# Fitting a nanobody to a bacterial NlpC/P60 protein

The site on this bacterial NlpC/P60 family protein posed a problem of mixed chemistry. Its strands presented aliphatic side chains, with aspartates and polar loops close by, so a binder had to cover a greasy surface while accommodating charges and backbone hydrogen-bonding groups. All structures and outcomes here came from computational prediction, without experimental confirmation.

Target sequence: MQAVEGAKVDYKDDFSNVRPGDLLFFGEKKISHVAISLGGKDYIHQSGDVHINSFDPNTQNYNEKNHKKLKAVRRFF

Starting nanobody: QVQLQESGGGLVQAGGSLRLSCAASERNDDIIFSGWFRQGPGKEREFAAAITSSGLITYYADSVKGRFTISRDNDKNTVYLQMNSLKPDDTAVYYCAAGRRGYATRVNYPPSMAYWGQGTQVTVSS

This is the structural model for those sequences.
């Protein structure tokens, strides 16, 4: 539901179009988790506690599980 | 290398206000969030507040929500903590800290911080 609102962001392989505040929607069959972009490949989300992760596999805070589940990026302003 | 310098600490009566500043010595595009931790007498260092580098997202410890406001001025490379309705339990050394891209994992976790200030004392008298 939330993944269909806002403007679609074509994040490409390098995430160059992703801006701070864009919403990231994760899931398999349906959306199960939402994060907020910090711009580019960096994001922040609530998972028990507030966590910061990256889509860059060369970083200490890379999360492969989330990366594989990324389904949509949306911009509301 | 970026250096963080806190200012604005001091002695204030309960119910009063103080504004802390944390000036960074230079712009650092690898900083993804900044924040404040505090350490009271005989206590461990604890999280108070954090703000992302864009300024769009803020987080607060439950103990300060509604009383403290974190903000930033990116043109001045400065982060602020406005502290209102101060209580004696707010007495602490307040530390500015910042997390680095690719390394930091949590905003409220001291080992996640790449940069620390030297601290500024806040004392709230009854």
């Amino acid at each position: 539901m939330q993944a269909v609102e806002g403007a679609k962001v074509d994040y490409k392989d390098d995430f160059s179009n992703v801006r701070p505040g864009d919403l990231l929607f994760f899931g398999e069959k349906k959306i199960s988790h939402v994060a907020i972009s910090l711009g580019g490949k960096d994001y922040i989300h609530q998972s028990g506690d507030v966590h910061i992760n990256s889509f860059d596999p060369n970083t200490q805070n890379y999360n492969e599980k989330n990366h594989k589940k990324l389904k949509a990026v949306r911009r509301f302003f | 290398q970026v250096q963080l310098q806190e200012s604005g600490g001091g002695l204030v009566q309960a119910g009063g206000s103080l504004r802390l500043s944390c000036a960074a010595s230079e712009r650092n595009d690898d900083i993804i969030f900044s924040g404040w931790f505090r350490q009271g007498p005989g206590k461990e260092r604890e999280f108070a507040a954090a703000i992302t580098s864009s300024g769009l997202i803020t987080y607060y410890a439950d103990s300060v929500k509604g009383r403290f406001t974190i903000s930033r001025d990116n043109d001045k490379n400065t982060v602020y903590l406005q502290m209102n309705s101060l209580k004696p339990d707010d007495t602490a050394v307040y530390y500015c800290a910042a997390g680095r891209r690719g390394y930091a994992t949590r905003v409220n976790y001291p080992p996640s911080m790449a940069y620390w200030g030297q601290g500024t004392q806040v004392t709230v008298s009854s």

Numbering runs sequentially along each chain, not by an antibody scheme. Initially, the binder's CDR1 and CDR2 region covered target P20, I36, L38, I44, V50 and I52, while CDR3 reached target D42, D49 through I52, Q60 and N61. Every mutation was made in the binder and judged against the parent sequence, the best design up to that point.

## I32T, F33L and G102D

I32->T and F33->L in CDR1, with G102->D in CDR3, produced far looser predicted binding than the parent sequence. No reliable pose emerged. The CDR1 pair had rested on target I52, and G102 had hydrogen-bonded to the backbone of target Q60 and N61. Added polarity could have disturbed either region.

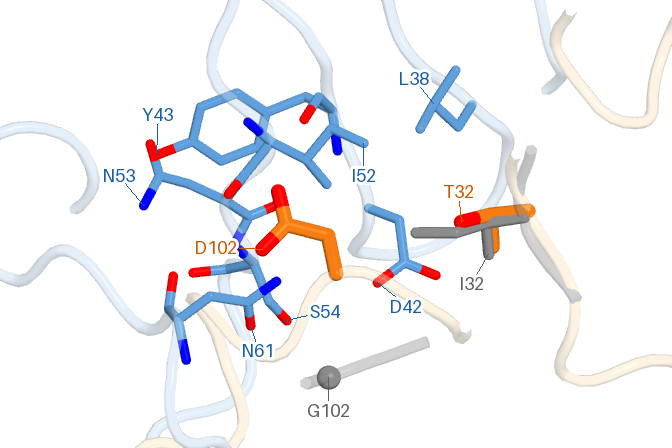
G102->D and I32->T overlaid on the parent pose near target L38, I52 and N61, with old side chains gray, new ones orange and target residues blue. In every panel, a dashed line is a polar contact in that particular model; a bond that most other predictions lack is treated as absent in the text.

## Y103Q and A104I

The variant carrying Y103->Q and A104->I in CDR3 outperformed the parent in predicted binding and replaced it. Glutamine only grazed target Q60 and N61, where tyrosine had leaned on Q60. Isoleucine kept the backbone hydrogen bond to target N61 and reached target I52. Binder V107 also gained a backbone bond to target V50, so the benefit had several possible sources.

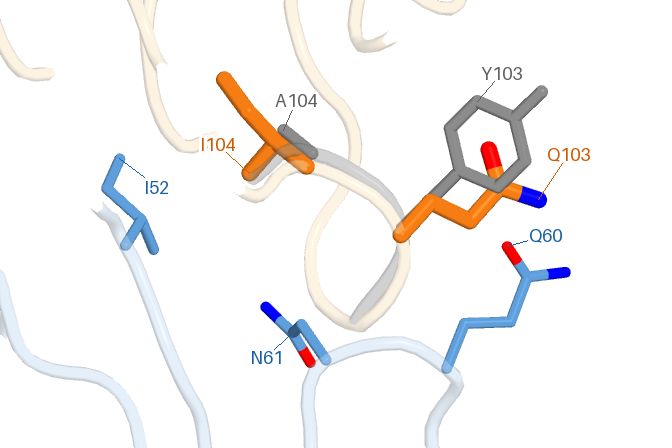
A104->I and Y103->Q beside target I52, Q60 and N61.

## I104G

Taken on its own, I104->G appeared binding-neutral in the model, and the parent stayed. Glycine gave up the contact with target I52 but made backbone hydrogen bonds to target Q60 and N61. The main chain at this position probably mattered more than the side chain.

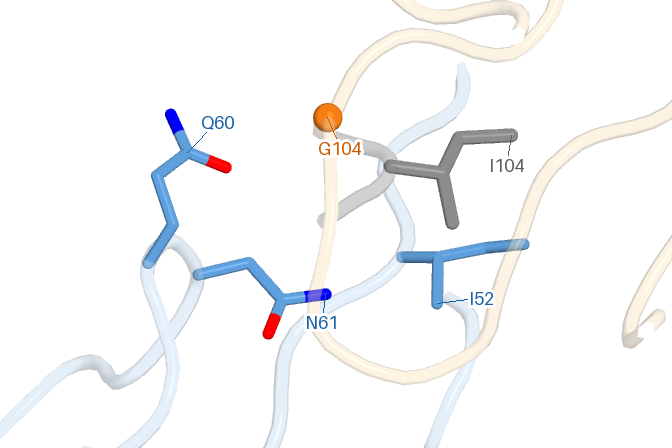
I104->G with target I52, Q60 and N61.

## V107I

With V107->I in CDR3, predicted binding improved, giving a new parent. Both residues hydrogen-bonded to the backbone of target V50 and nestled against V50 and I52. Since the partners were unchanged, I inferred that the extra carbon filled this hydrophobic patch better while preserving a strand-friendly beta branch.

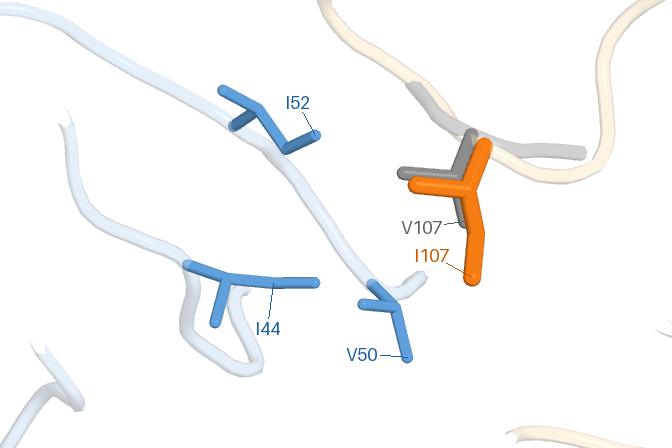
V107->I among target I44, V50 and I52.

## I32V, R106S and N108I

In the model, I32->V, R106->S and N108->I left the binder worse at binding, and were dropped. Arginine had formed a salt bridge with target D49 and lain against target H51, whereas serine offered only a hydrogen bond to D49. I108 put hydrocarbon against that same aspartate, and V32 touched target I52 instead of D42. Lost charge pairing was a plausible cause, though not an isolated one.

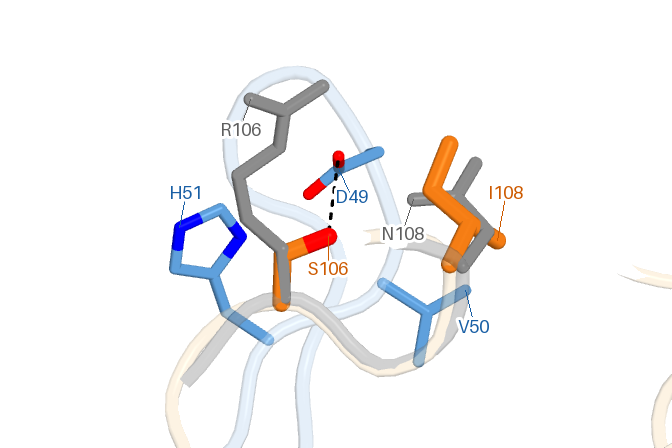
R106->S and N108->I near target D49, V50 and H51.

## L56K, R101Y and I104Y

L56->K in CDR2, with R101->Y and I104->Y in CDR3, gave much weaker predicted binding than the parent. The model could not place this variant confidently. It put a charge where leucine had met target P20, removed the arginine paired with target D42, and added bulk beside target I52.

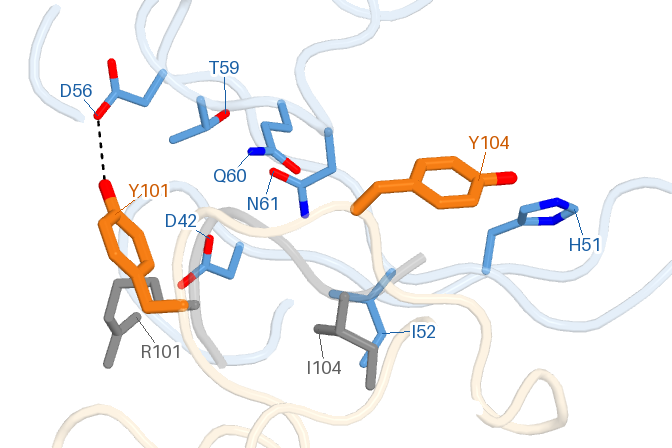
R101->Y and I104->Y near target D42, I52 and N61.

## G102L, I104Y and I107V

The binder carrying G102->L, I104->Y and I107->V fell far short of the parent in predicted binding. It adopted a different pose, with L102 against target S32 and H33, Y104 brushing target K30, and V107 lacking a steady partner. Valine had supported the original pose before, so the bulkier replacements were the likelier cause of the move.

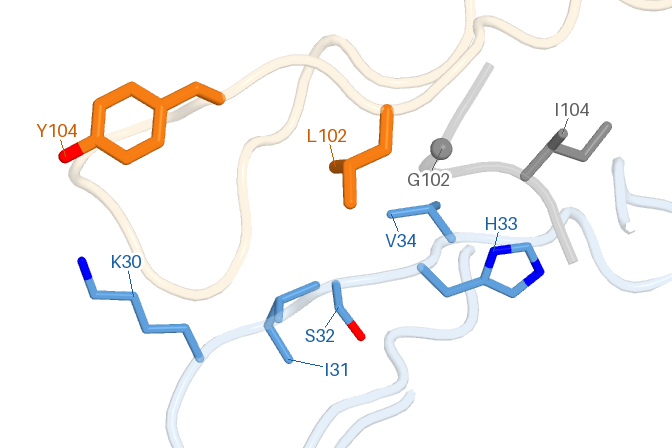
G102->L and I104->Y near target K30, S32 and H33, with the parent overlaid on the variant's pose.

## F33I, Q103T and N108S

Together, F33->I, Q103->T and N108->S appeared to favor binding in the model, and all three were carried forward. I33 took over phenylalanine's contact with target I52, which binder I32 now reached as well. T103 settled against target Q60, while S108, like asparagine, only skimmed target D49. A slimmer residue at 33 may have let CDR1 sit better, but no mutation was tested separately.

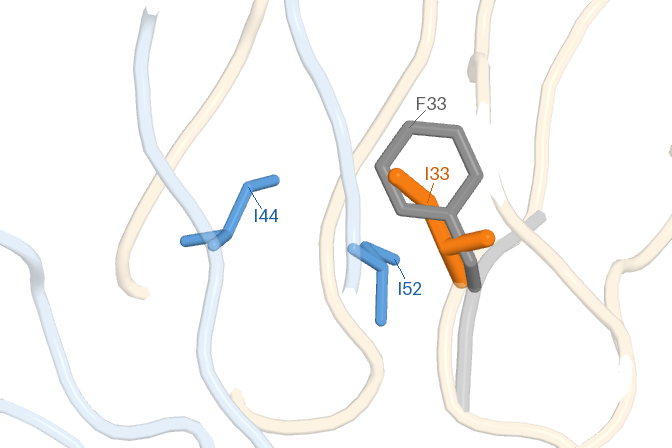
F33->I beside target I44 and I52.

## G102Y

With G102->Y alone, predicted binding suffered, so glycine stayed. Tyrosine preserved the backbone bonds to target Q60 and N61 and added contact with target T59, while binder I32 shifted from target I52 to L38. The contacts did not clearly explain the loss; perhaps this loop needed glycine's conformational freedom.

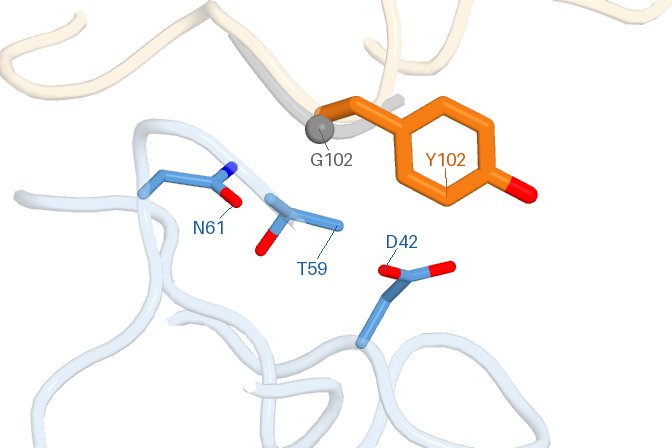
G102->Y near target D42, T59 and N61.

## I32T, T52F and R106H

In the model, I32->T, T52->F and R106->H left the binder far worse at binding than the parent. Binder F52 extended threonine's contact with target L38 to I44 and I52, but binder T32 and I33 both lost target I52, possibly crowded out by the ring. H106 hydrogen-bonded to target H51 without retaining the salt bridge to D49.

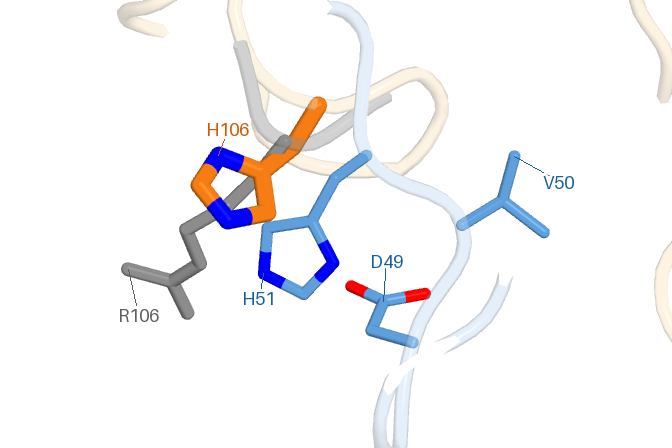
R106->H beside target D49, V50 and H51.

## P110A

P110->A produced predicted binding equivalent to the parent's and was not kept. Neither residue at this CDR3 position touched the target consistently, and proline's rigidity seemed dispensable.

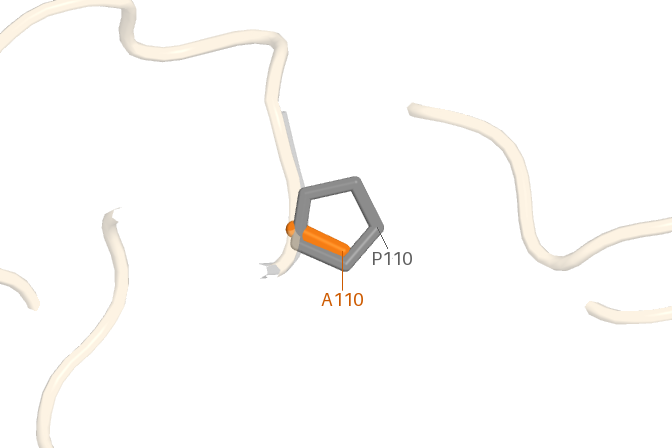
P110->A, with no target residue close enough to draw.

## I57W, Y59L and G102Y

The variant with I57->W, Y59->L and G102->Y greatly underperformed the parent in predicted binding. Its pose was unresolved. Binder I57 had contacted target I36, and binder Y59 had covered target I44 and V50. Tyrosine at 102 had been less damaging alone, suggesting that the other mutations contributed, perhaps through tryptophan's bulk.

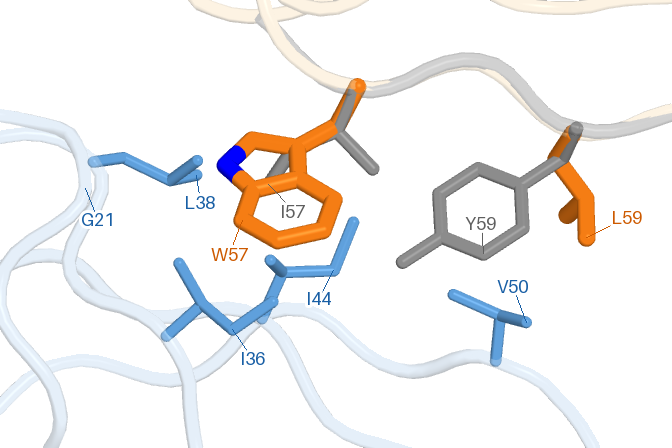
I57->W and Y59->L overlaid on the parent pose near target I36, I44 and V50.

## I33P and L56T

As a pair, I33->P and L56->T appeared to disfavor binding strongly in the model and were discarded. No dependable pose was found. Proline could have distorted CDR1 beside target I52, while threonine offered target P20 less hydrocarbon than leucine had.

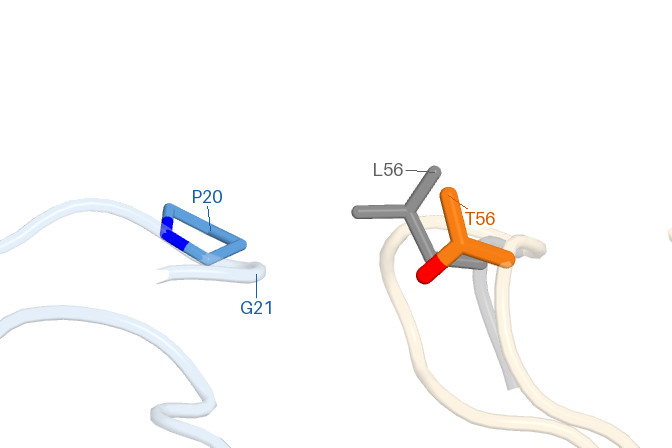
L56->T overlaid on the parent pose beside target P20 and G21.

## T103Y, I104V and T105N

With T103->Y, I104->V and T105->N, predicted binding was essentially unaffected, and the parent stood. Y103 still met target Q60, and V104 still engaged target I52 and N61. N105 kept the backbone bond to target I52, trading contact with N61 for a hydrogen bond to H51. This stretch seemed tolerant while its main-chain bonds survived.

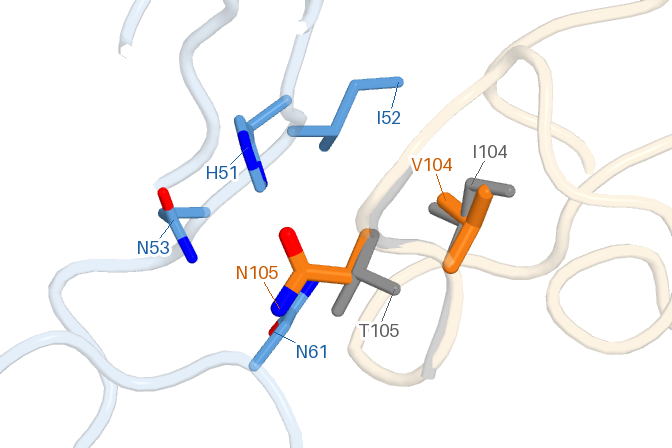
T105->N and I104->V near target H51, I52 and N61.

## S54V and Y59V

In the model, S54->V and Y59->V left the binder no better or worse at binding, and neither was adopted. Binder V54 took over target P20 from binder L56. V59 kept target V50 but lost I44, which binder I57 picked up. Neighbors apparently could share the hydrophobic coverage.

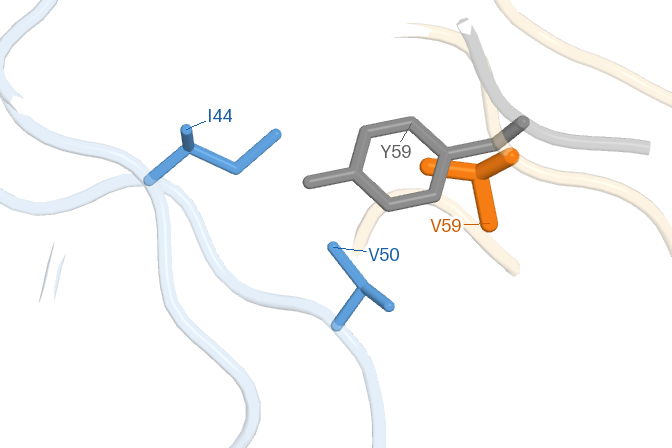
Y59->V beside target I44 and V50.

## R101Y

R101->Y alone produced far looser predicted binding than the parent. Tyrosine still lay against target D42, touched target T59 and hydrogen-bonded to target D56, but the salt bridge to D42 was gone, as was binder T103's contact with target Q60. Neutral contacts apparently could not replace the charge pair, which may also explain the earlier triple variant containing this mutation.

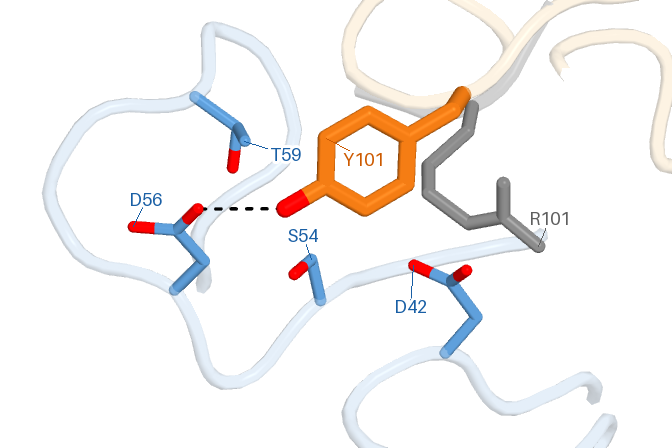
R101->Y among target D42, S54, D56 and T59.

## I57S

The binder carrying I57->S matched the parent in predicted binding without replacing it. Serine scarcely reached target I36, suggesting that isoleucine's contact there had contributed little.

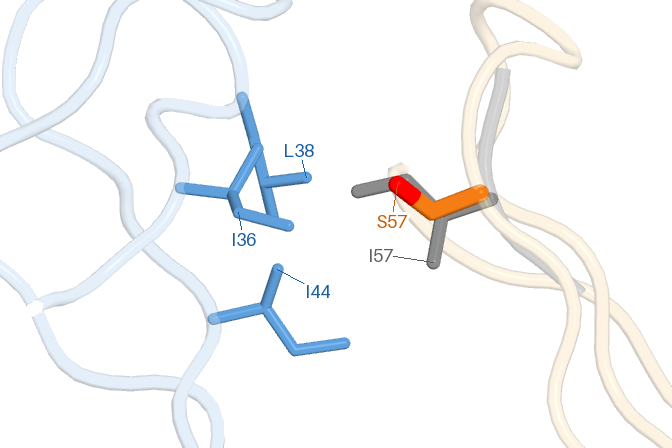
I57->S near target I36, L38 and I44.

## T103Y, I104V and S108N

Together, T103->Y, I104->V and S108->N appeared binding-neutral in the model, leaving the parent in place. Contacts with target Q60, I52 and N61 persisted at 103 and 104, and N108 came against target D49. This tolerance hinted that F33->I had mattered most in the earlier gain it shared, without proving it.

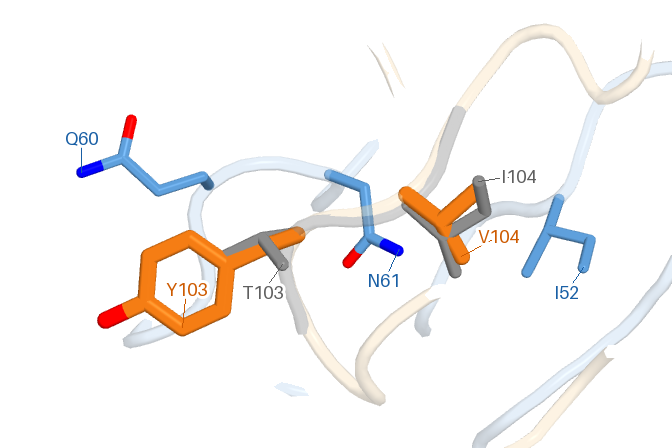
I104->V and T103->Y beside target I52, Q60 and N61.

## What the predictions favored

The best design carried F33->I, Y103->T, A104->I, V107->I and N108->S. Its interface was confidently modelled, and its predicted binding was far better than the starting nanobody's.

Final sequence: QVQLQESGGGLVQAGGSLRLSCAASERNDDIIISGWFRQGPGKEREFAAAITSSGLITYYADSVKGRFTISRDNDKNTVYLQMNSLKPDDTAVYYCAAGRRGTITRISYPPSMAYWGQGTQVTVSS

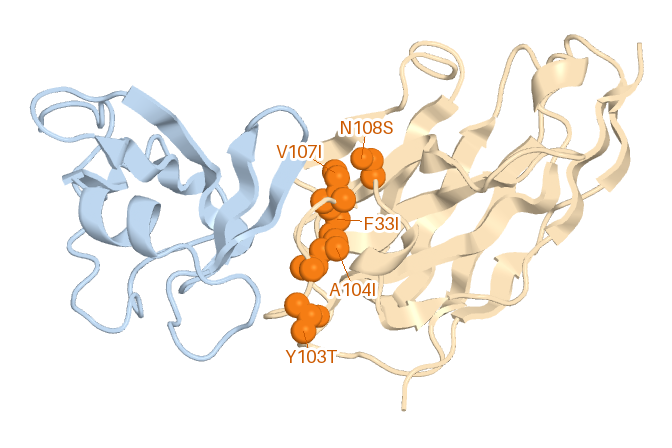
The final complex, with the target pale blue, the binder pale orange and the mutated side chains as orange spheres.

The predictions favored a CDR3 that hydrogen-bonded through its backbone to target V50, I52, Q60 and N61, with glycine at 102 and isoleucine at 107 on the V50 and I52 patch. They favored arginine at 101 against target D42 and, on evidence from combined mutations only, arginine at 106 against target D49 and isoleucines at 32 and 33 over target I52.

Binder positions 57, 103, 104, 108 and 110 accepted some substitutions, as did 54, 59 and 105 in combinations. The clearest things to avoid, by these predictions, were losing the charge at 101 and adding bulk at 102. Threonine at 32, proline at 33, polar residues at 56 and large aromatics at 52, 57 or 104 were also suspect, though each appeared only alongside other mutations.